Designing a helical minibinder for an ArsR family regulator

This site posed a problem of mixed chemistry: a binder had to cover a long, largely hydrophobic stretch of helical surface while accommodating the arginines and glutamates scattered along it. The target was an ArsR family transcriptional regulator from the TACK group of archaea.

Its sequence was: MGEEGEGDISKRLEELSRKLDRIMDRIQLLEMVLLNKPEYAGLIPYLKLARMGISLYDEPLRVISRLRAAELYIREPSIGRDEINRCIIQALALKGPLNISAITREVRLMRGRASRRIIRNRVRRLEGRGVLQQIDGQGKVYKLTGSGHRVATSRHKP

The starting minibinder, 76 residues long, laid two helices against it: MSEEEEEEFFERMERVFKRLFKREIKKFKKLVKKEAASSGDGSLFYLVEDLVLEVMYTMKDDIMEILEEMRRRRRR

A model of the two together, with the target as the first chain:
């Protein structure tokens, strides 16, 4: 009973993302229909502008997804009990993907001191637990796992 | 984690979101100005701008409500 609210926030974020995707898909469908109707072809640039404007919400949604992911990780006692873990997770939530040097700098700003060696060790431990992951093709940069809201179609292979 | 630390984190995330939203609005307005400038009559592009901005601000309100709900659930 008391945990029902946790799922609601995640569902609301997913519903908002789906709403945006539906709006953009419907506008794109209208664009395609009008391509075959010369008397209405002049409307296509306006529809494209509207769709492009709505798509600019992609980045704000990624930020909210990062906030939610960070909140969930910090609440796990095995992770959130450690101040350095919390600082690393908050840094990635606030700034997005970062390399070890940038993470160290952000943690130093939050708690007054940070050792690059200690940060590297904690990042590796958090990566091993699935909390962080390296960005493909950018092996020095880390992001929060699950922080990408569904802005693009899933790329998982079966 | 103390209540003060949690509140500080939510305040920072709220500021990041608001700053980013303003940035995306600026991007959109620049795009509209570009499209209107390349047209002989750009007035309809600014009408589209008004309609899209209405949608964008409505969605901002939805997101702010989600942030407030997350914040409220921390106050137990």
């Amino acid at each position: 009973m008391g945990e029902e609210g946790e799922g609601d926030i995640s569902k609301r974020l997913e519903e908002l993302s789906r709403k945006l995707d539906r709006i953009m898909d419907r506008i794109q469908l209208l664009e395609m229909v009008l391509l075959n109707k010369p008397e209405y072809a002049g409307l296509i640039p306006y529809l494209k502008l509207a769709r492009m404007g709505i798509s600019l919400y992609d980045e704000p949604l990624r930020v909210i997804s990062r906030l939610r992911a960070a909140e969930l990780y910090i609440r796990e006692p095995s992770i959130g009990r450690d101040e350095i873990n919390r600082c690393i997770i908050q840094a990635l939530a606030l700034k997005g993907p970062l390399n070890i040097s940038a993470i160290t700098r952000e943690v130093r700003l939050m708690r007054g001191r940070a050792s690059r060696r200690i940060i590297r060790n904690r990042v590796r431990r958090l990566e091993g637990r699935g909390v962080l992951q390296q960005i493909d093709g950018q092996g020095k940069v880390y992001k929060l796992t699950g922080s990408g809201h569904r802005v693009a179609t899933s790329r998982h292979k079966p | 984690m103390s209540e003060e630390e949690e509140e500080e984190f939510f305040e920072r995330m709220e500021r990041v979101f608001k700053r980013l939203f303003k940035r995306e609005i600026k991007k959109f307005k620049k795009l509209v100005k570009k499209e209107a400038a390349s047209s002989g009559d750009g007035s309809l592009f600014y009408l589209v701008e008004d309609l899209v901005l209405e949608v964008m601000y409505t969605m901002k309100d939805d997101i702010m409500e989600i942030l407030e709900e997350m914040r409220r659930r921390r106050r137990r």

Each mutant was made from the running best and compared with it. All the structures were computed, and each mutation's effect was inferred from those predictions, with nothing measured.

Mutant 1. We began with Glu69→Leu in the binder's second helix, where the glutamate had rested against target Ile9. If given this mutation, the binder was predicted to be a tighter partner, and the mutant became the running best. The leucine only grazed target Ile9 and Arg12, and contacts elsewhere were both gained and lost. A nonpolar side chain may simply have been a better neighbour for that isoleucine than a carboxylate.

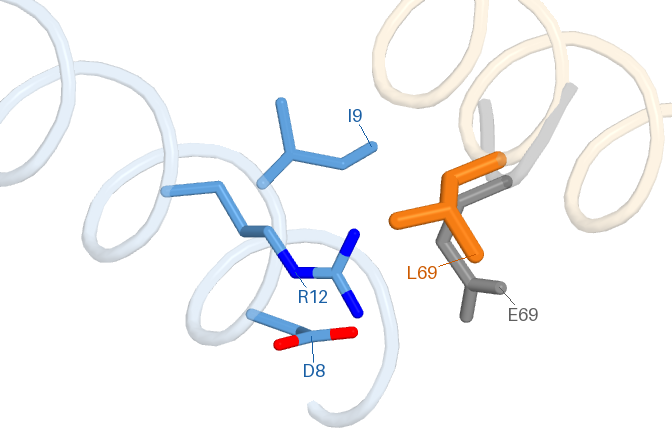
Glu69→Leu is shown with the old side chain in gray, the new one in orange, and target Asp8, Ile9 and Arg12 in blue. The close-ups each come from a single predicted structure, whose polar contacts are dashed; some don't hold up in repeat predictions, and the text doesn't count them.

Mutant 2. One turn along, Arg73→Asp reversed a charge. The arginine had formed salt bridges with target Glu6 and Glu71, while lying close to target Arg75. Following this mutation, the binder was predicted to bind far more strongly, and the aspartate was kept. It touched target Gly5 and Ile9 and paired with target Arg75. Turning that repulsion into attraction probably outweighed the loss of the old salt bridges.

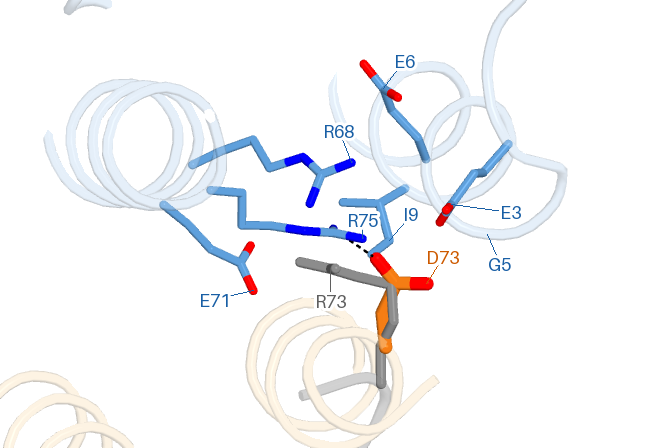
Arg73→Asp is shown among target Gly5, Glu6, Ile9, Glu71 and Arg75.

Mutant 3. Lys60→Phe replaced a second-helix lysine that lay against target Tyr57. Once it was introduced, the modelled interaction weakened, so the lysine stayed. The phenylalanine made a backbone hydrogen bond to the tyrosine but no longer nestled against it, and binder Val55 lost touch with target Ile54. The flexible lysine chain perhaps fitted where a rigid ring could not.

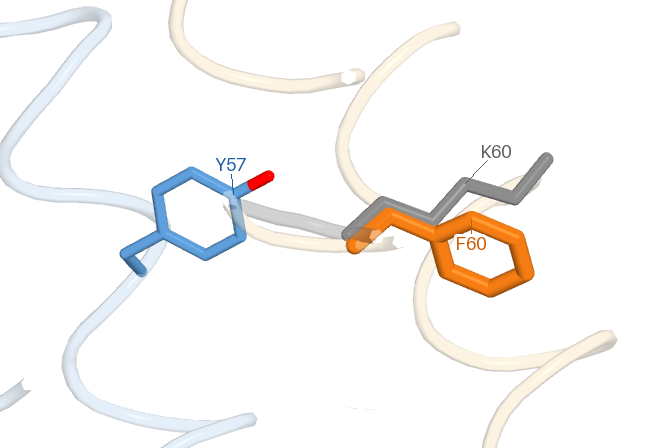
Lys60→Phe is shown beside target Tyr57.

Mutant 4. Met56→Phe changed another neighbour of target Tyr57, which the methionine had met through both packing and a backbone hydrogen bond. With this mutation built in, the target was expected to find the binder a looser partner, and the running best stood. The ring still touched the tyrosine, but the hydrogen bond vanished, as did the contact between binder Val55 and target Ile54. Despite gains elsewhere, the added bulk may have disturbed the local fit.

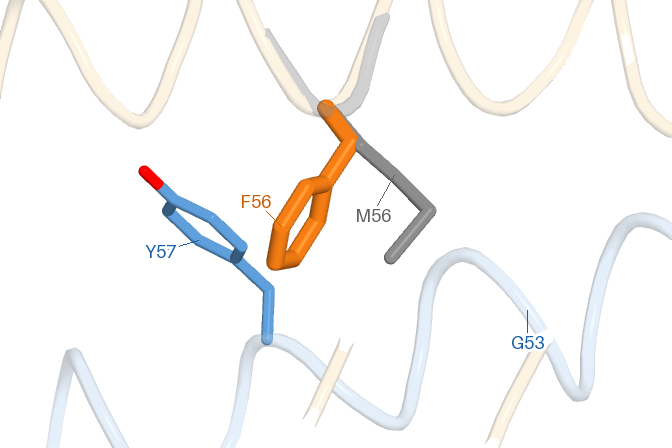
Met56→Phe is shown with target Gly53 and Tyr57.

Mutant 5. Glu65→Tyr replaced a second-helix glutamate that formed a salt bridge with target Arg12. Following the change, predicted binding was about as strong as before, and the mutation was not kept. The tyrosine leaned on the same arginine, so contact with the ring may have compensated for the lost charge pair.

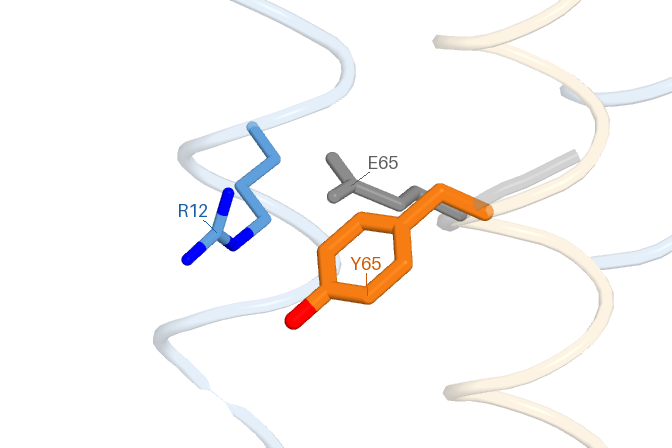
Glu65→Tyr is shown beside target Arg12.

Mutant 6. Met70→Lys altered a second-helix residue surrounded by target Ile9, Ile64, Leu67, Arg68 and Glu71. Once the lysine was in place, the computed interaction weakened sharply, and the methionine was retained. The binder could no longer be placed reliably, leaving no new contacts to interpret. A likely cause was the cost of burying a charge among the target's aliphatic side chains.

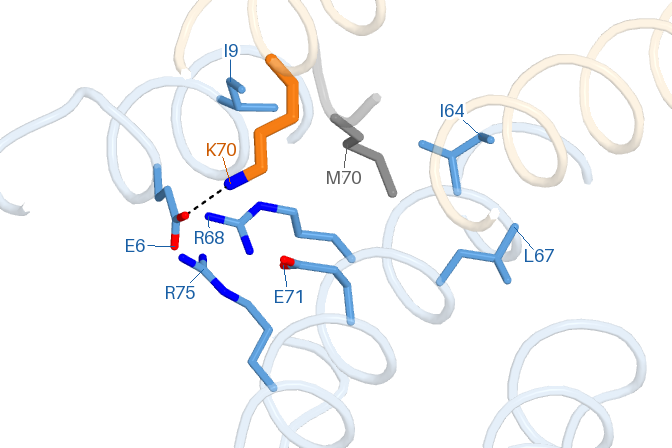
Met70→Lys is shown among target Ile9, Ile64, Leu67, Arg68 and Glu71.

Mutant 7. Ile66→Gln lay one turn earlier, where the isoleucine had touched target Arg12, Leu13 and Ile64. If it carried this mutation, the binder was predicted to be a much looser partner, so the mutant was dropped. Here too, no trustworthy bound arrangement emerged. An amide needs hydrogen-bond partners when it leaves water, and this mostly greasy patch probably offered too few.

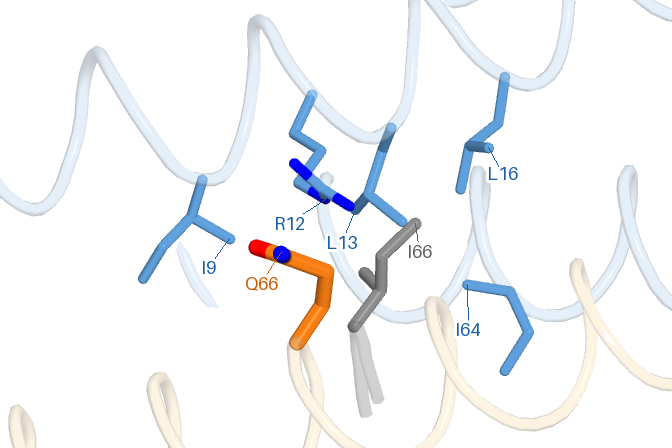
Ile66→Gln is shown with target Arg12, Leu13, Leu16 and Ile64.

Mutant 8. In the first helix, Leu31→Ile moved the branch point of a side chain that touched target Leu49 and Met52. Following this swap, the modelled binder held on about as well as before, and the leucine stayed. The isoleucine reached only target Met52, which binder Phe28 now also touched. These small shifts in packing may have cancelled out.

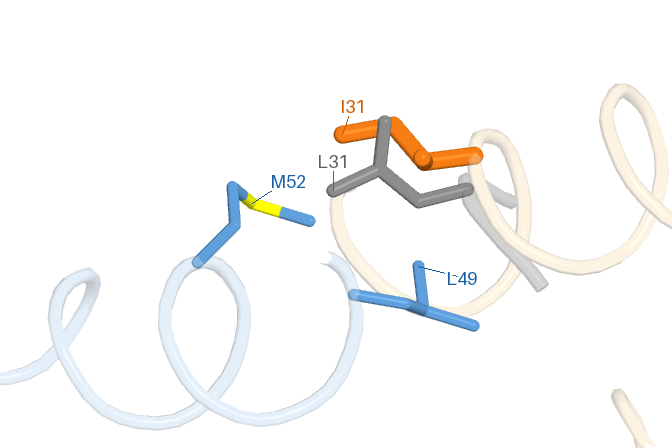
Leu31→Ile is shown beside target Leu49 and Met52.

Mutant 9. Val55→Ile added a carbon to a second-helix residue in contact with target Ile54. Once it was introduced, the predicted interaction persisted essentially unaltered, and the valine was retained. Although larger, the isoleucine only brushed target Ile54, suggesting that the extra carbon found no useful surface to cover.

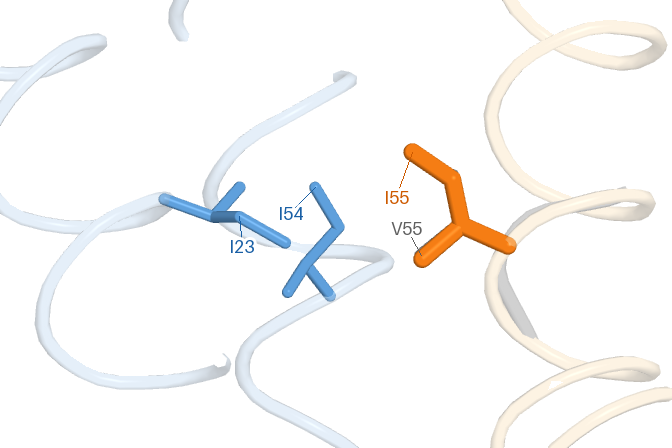
Val55→Ile is shown with target Ile23 and Ile54.

Mutant 10. Leu31→Phe returned to the binder leucine that lay against target Leu49 and Met52. With the ring engineered in, the target was expected to find the binder a looser partner, and the mutant was set aside. The phenylalanine kept both neighbours, and new contacts appeared elsewhere, so the contacts did not explain the decline.

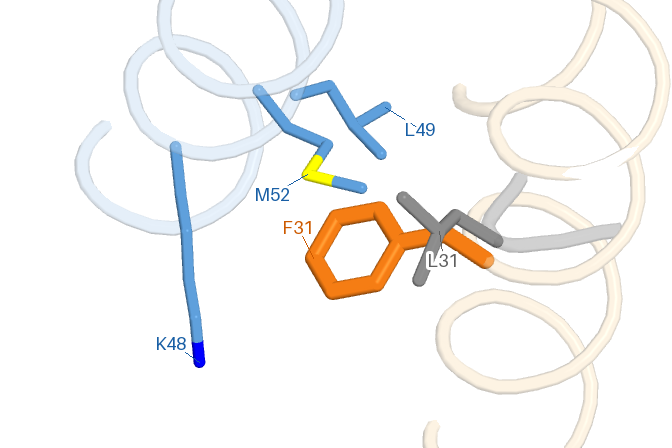
Leu31→Phe is shown with target Lys48, Leu49 and Met52.

Mutant 11. Arg12→Tyr changed the binder's own Arg12, which rested on target Leu94 from the first helix. Following this mutation, predicted binding was far weaker, and the arginine stayed. The tyrosine still touched that leucine, but binder Phe9 no longer did. Binder Glu5 also lost its salt bridge to target Arg86, and binder Phe17 parted from target Val63. The ring may have unsettled this whole stretch of helix.

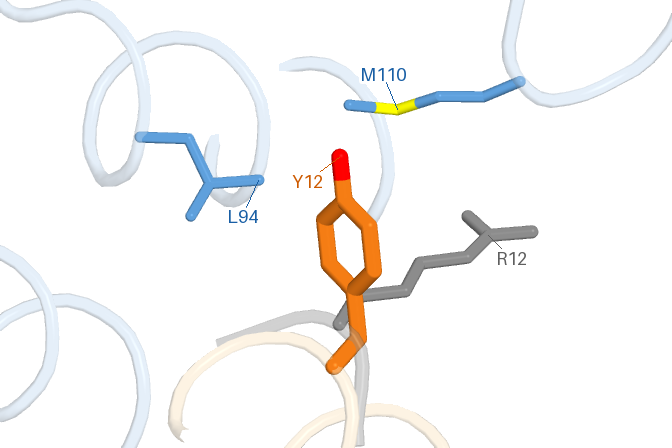
The binder's Arg12→Tyr is shown with target Leu94 and Met110.

Mutant 12. Glu24→Ala trimmed a first-helix glutamate that touched target Leu56. Once this was done, the computed interaction remained much the same, and the running best was unchanged. The alanine made only glancing contact with target Leu56 and Tyr57, which suggested that the glutamate had offered little net benefit.

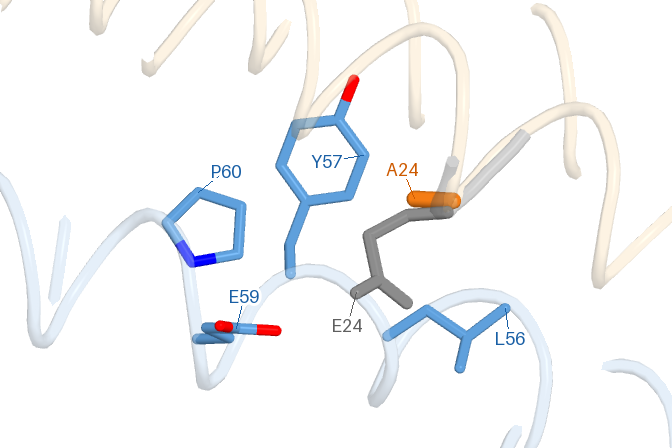
Glu24→Ala is shown with target Leu56, Tyr57, Glu59 and Pro60.

Mutant 13. Phe9→Glu/Met13→Asp put two acids into the first helix, where the phenylalanine had touched target Gln90 and Leu94, and the methionine target Leu67. If given both, the binder was predicted to be a far looser partner, and neither was kept. The glutamate scarcely reached target Gln90, the aspartate sat against target Leu67, and other first-helix contacts fell away. Charges probably suited this leucine-rich surface poorly, though the effects of the two mutations could not be separated.

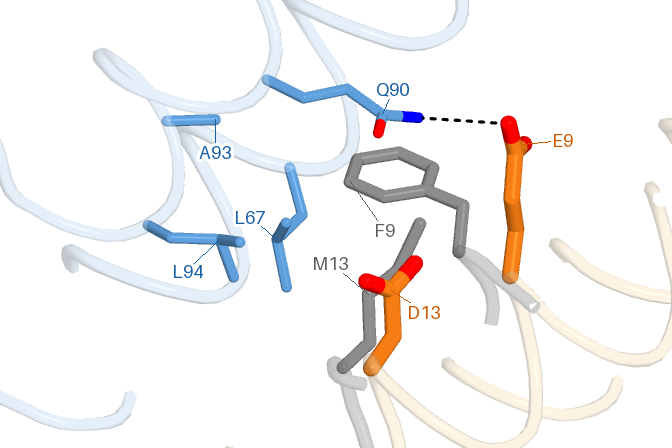
Phe9→Glu/Met13→Asp is shown with target Leu67, Gln90, Ala93 and Leu94.

Mutant 14. Phe9→Trp/Glu24→Lys changed the phenylalanine beside target Gln90 and Leu94 together with the glutamate beside target Leu56. Following these mutations, the binder was predicted to bind more strongly, and both were carried forward. The tryptophan kept the old contacts, reached target Leu67 and hydrogen-bonded to target Glu71. The lysine lay along target Leu56 and Pro60 and formed a salt bridge with target Glu59. The larger ring with its NH donor, the new charge pair, or both could have accounted for the gain.

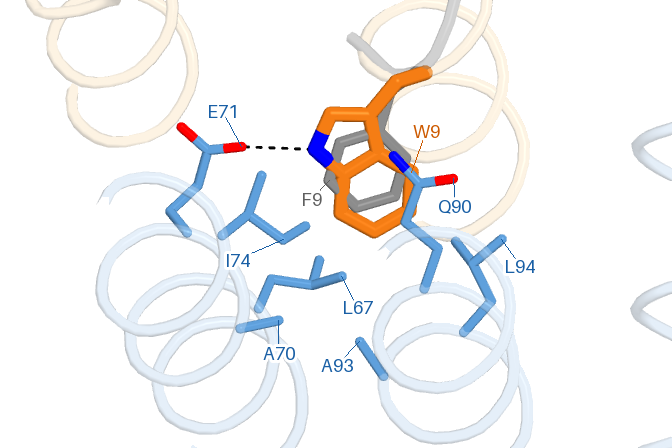
Phe9→Trp is shown among target Leu67, Glu71, Gln90 and Leu94.

Mutant 15. Arg12→Met/Met59→Lys involved both binder helices. The arginine had touched target Leu94, and the methionine target Leu20 and Tyr57. Once the pair was introduced, the modelled interaction weakened greatly, and the mutant was discarded. The new methionine met target Gln90 instead, the lysine lay against target Leu16 and Tyr57, and binder Trp9 lost its hydrogen bond to target Glu71. A charge on a nonpolar patch or a displaced first helix might have been responsible, but neither mutation was tested alone.

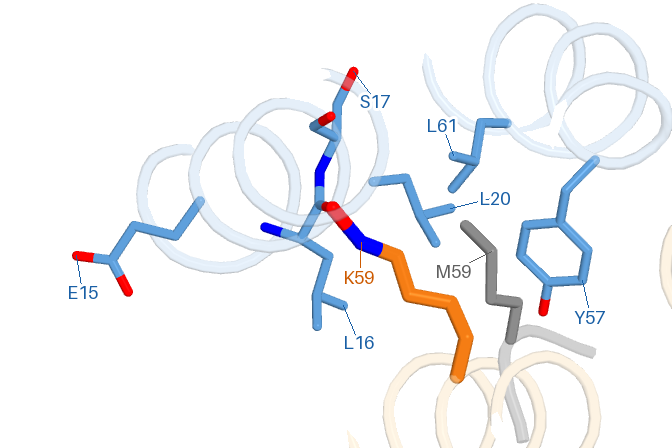
Met59→Lys is shown with target Leu16, Leu20, Tyr57 and Leu61.

Mutant 16. Phe21→His exchanged rings at a first-helix position touching target Tyr57 and Pro60. With histidine built in, the target was expected to find the binder a tighter partner, and this became the running best. The histidine gave up the proline but stayed against the tyrosine and hydrogen-bonded to it, while binder Phe17 also came into contact with that tyrosine. A ring able to engage both the aromatic surface and the hydroxyl plausibly suited this spot, although contacts shifted elsewhere too.

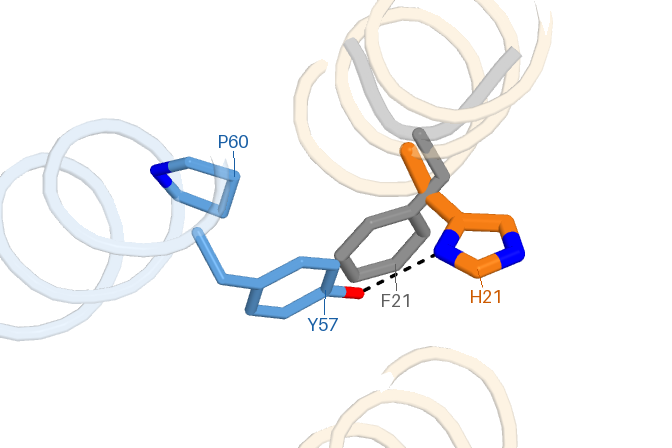
Phe21→His is shown beside target Tyr57 and Pro60.

Mutant 17. Met59→Phe replaced the second-helix methionine, which now touched target Leu16, Tyr57 and Leu61. Following this mutation, predicted binding was about as strong as before, and the methionine stayed. The ring spread across target Leu16, Lys19, Leu20, Ile23 and Tyr57 but left Leu61, and binder Asp62 gained a salt bridge with target Lys19. The patch apparently accepted either nonpolar side chain without rewarding the wider coverage.

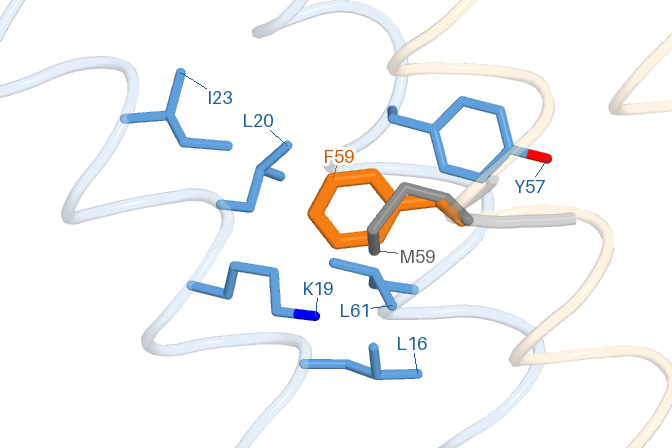
Met59→Phe is shown among target Leu16, Lys19, Leu20, Ile23, Tyr57 and Leu61.

The best design overall was mutant 16, which carried Phe9→Trp/Phe21→His/Glu24→Lys/Glu69→Leu/Arg73→Asp. Its interface was modelled with confidence, and its predicted binding was far better than that of the starting design.

Its sequence was: MSEEEEEEWFERMERVFKRLHKRKIKKFKKLVKKEAASSGDGSLFYLVEDLVLEVMYTMKDDIMEILELMRRDRRR

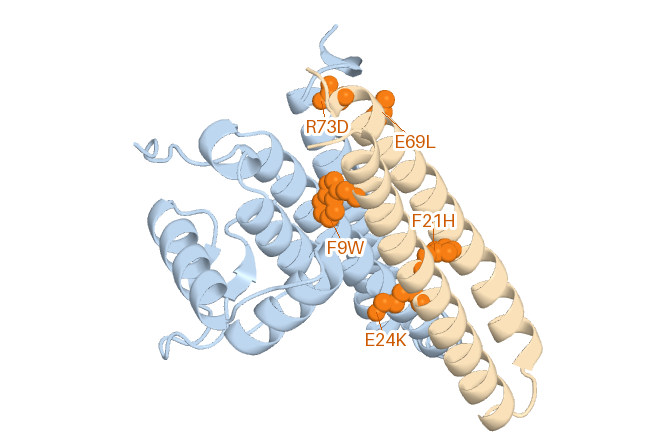
The whole final complex is shown with the target in pale blue, the binder in pale orange, and the side chains that differ from the start as orange spheres.

So what did this target want from a binder? The predictions favored a nonpolar core with well-matched polar groups around it. On the binder's second helix, they favored hydrophobic Ile66 and Met70, with leucine at 69 beside target Ile9. The clearest single gain came from an acid at binder position 73, facing target Arg75. Around target Tyr57, they favored a hydrogen-bonding histidine at binder position 21, flexible Met56 and Lys60, and a nonpolar residue at 59. On the first helix, they favored keeping binder Arg12 and probably Met13, and adding the jointly tested Trp9 and Lys24 opposite target Glu71 and Glu59, respectively.

The predictions argued against polar or charged side chains at binder positions 66 and 70, paired acids at 9 and 13, tyrosine at 12, and methionine at 12 combined with lysine at 59. Nor did they reward size for its own sake: larger side chains at binder positions 55, 59 and 65 changed little, and phenylalanine at 31, 56 or 60 weakened predicted binding.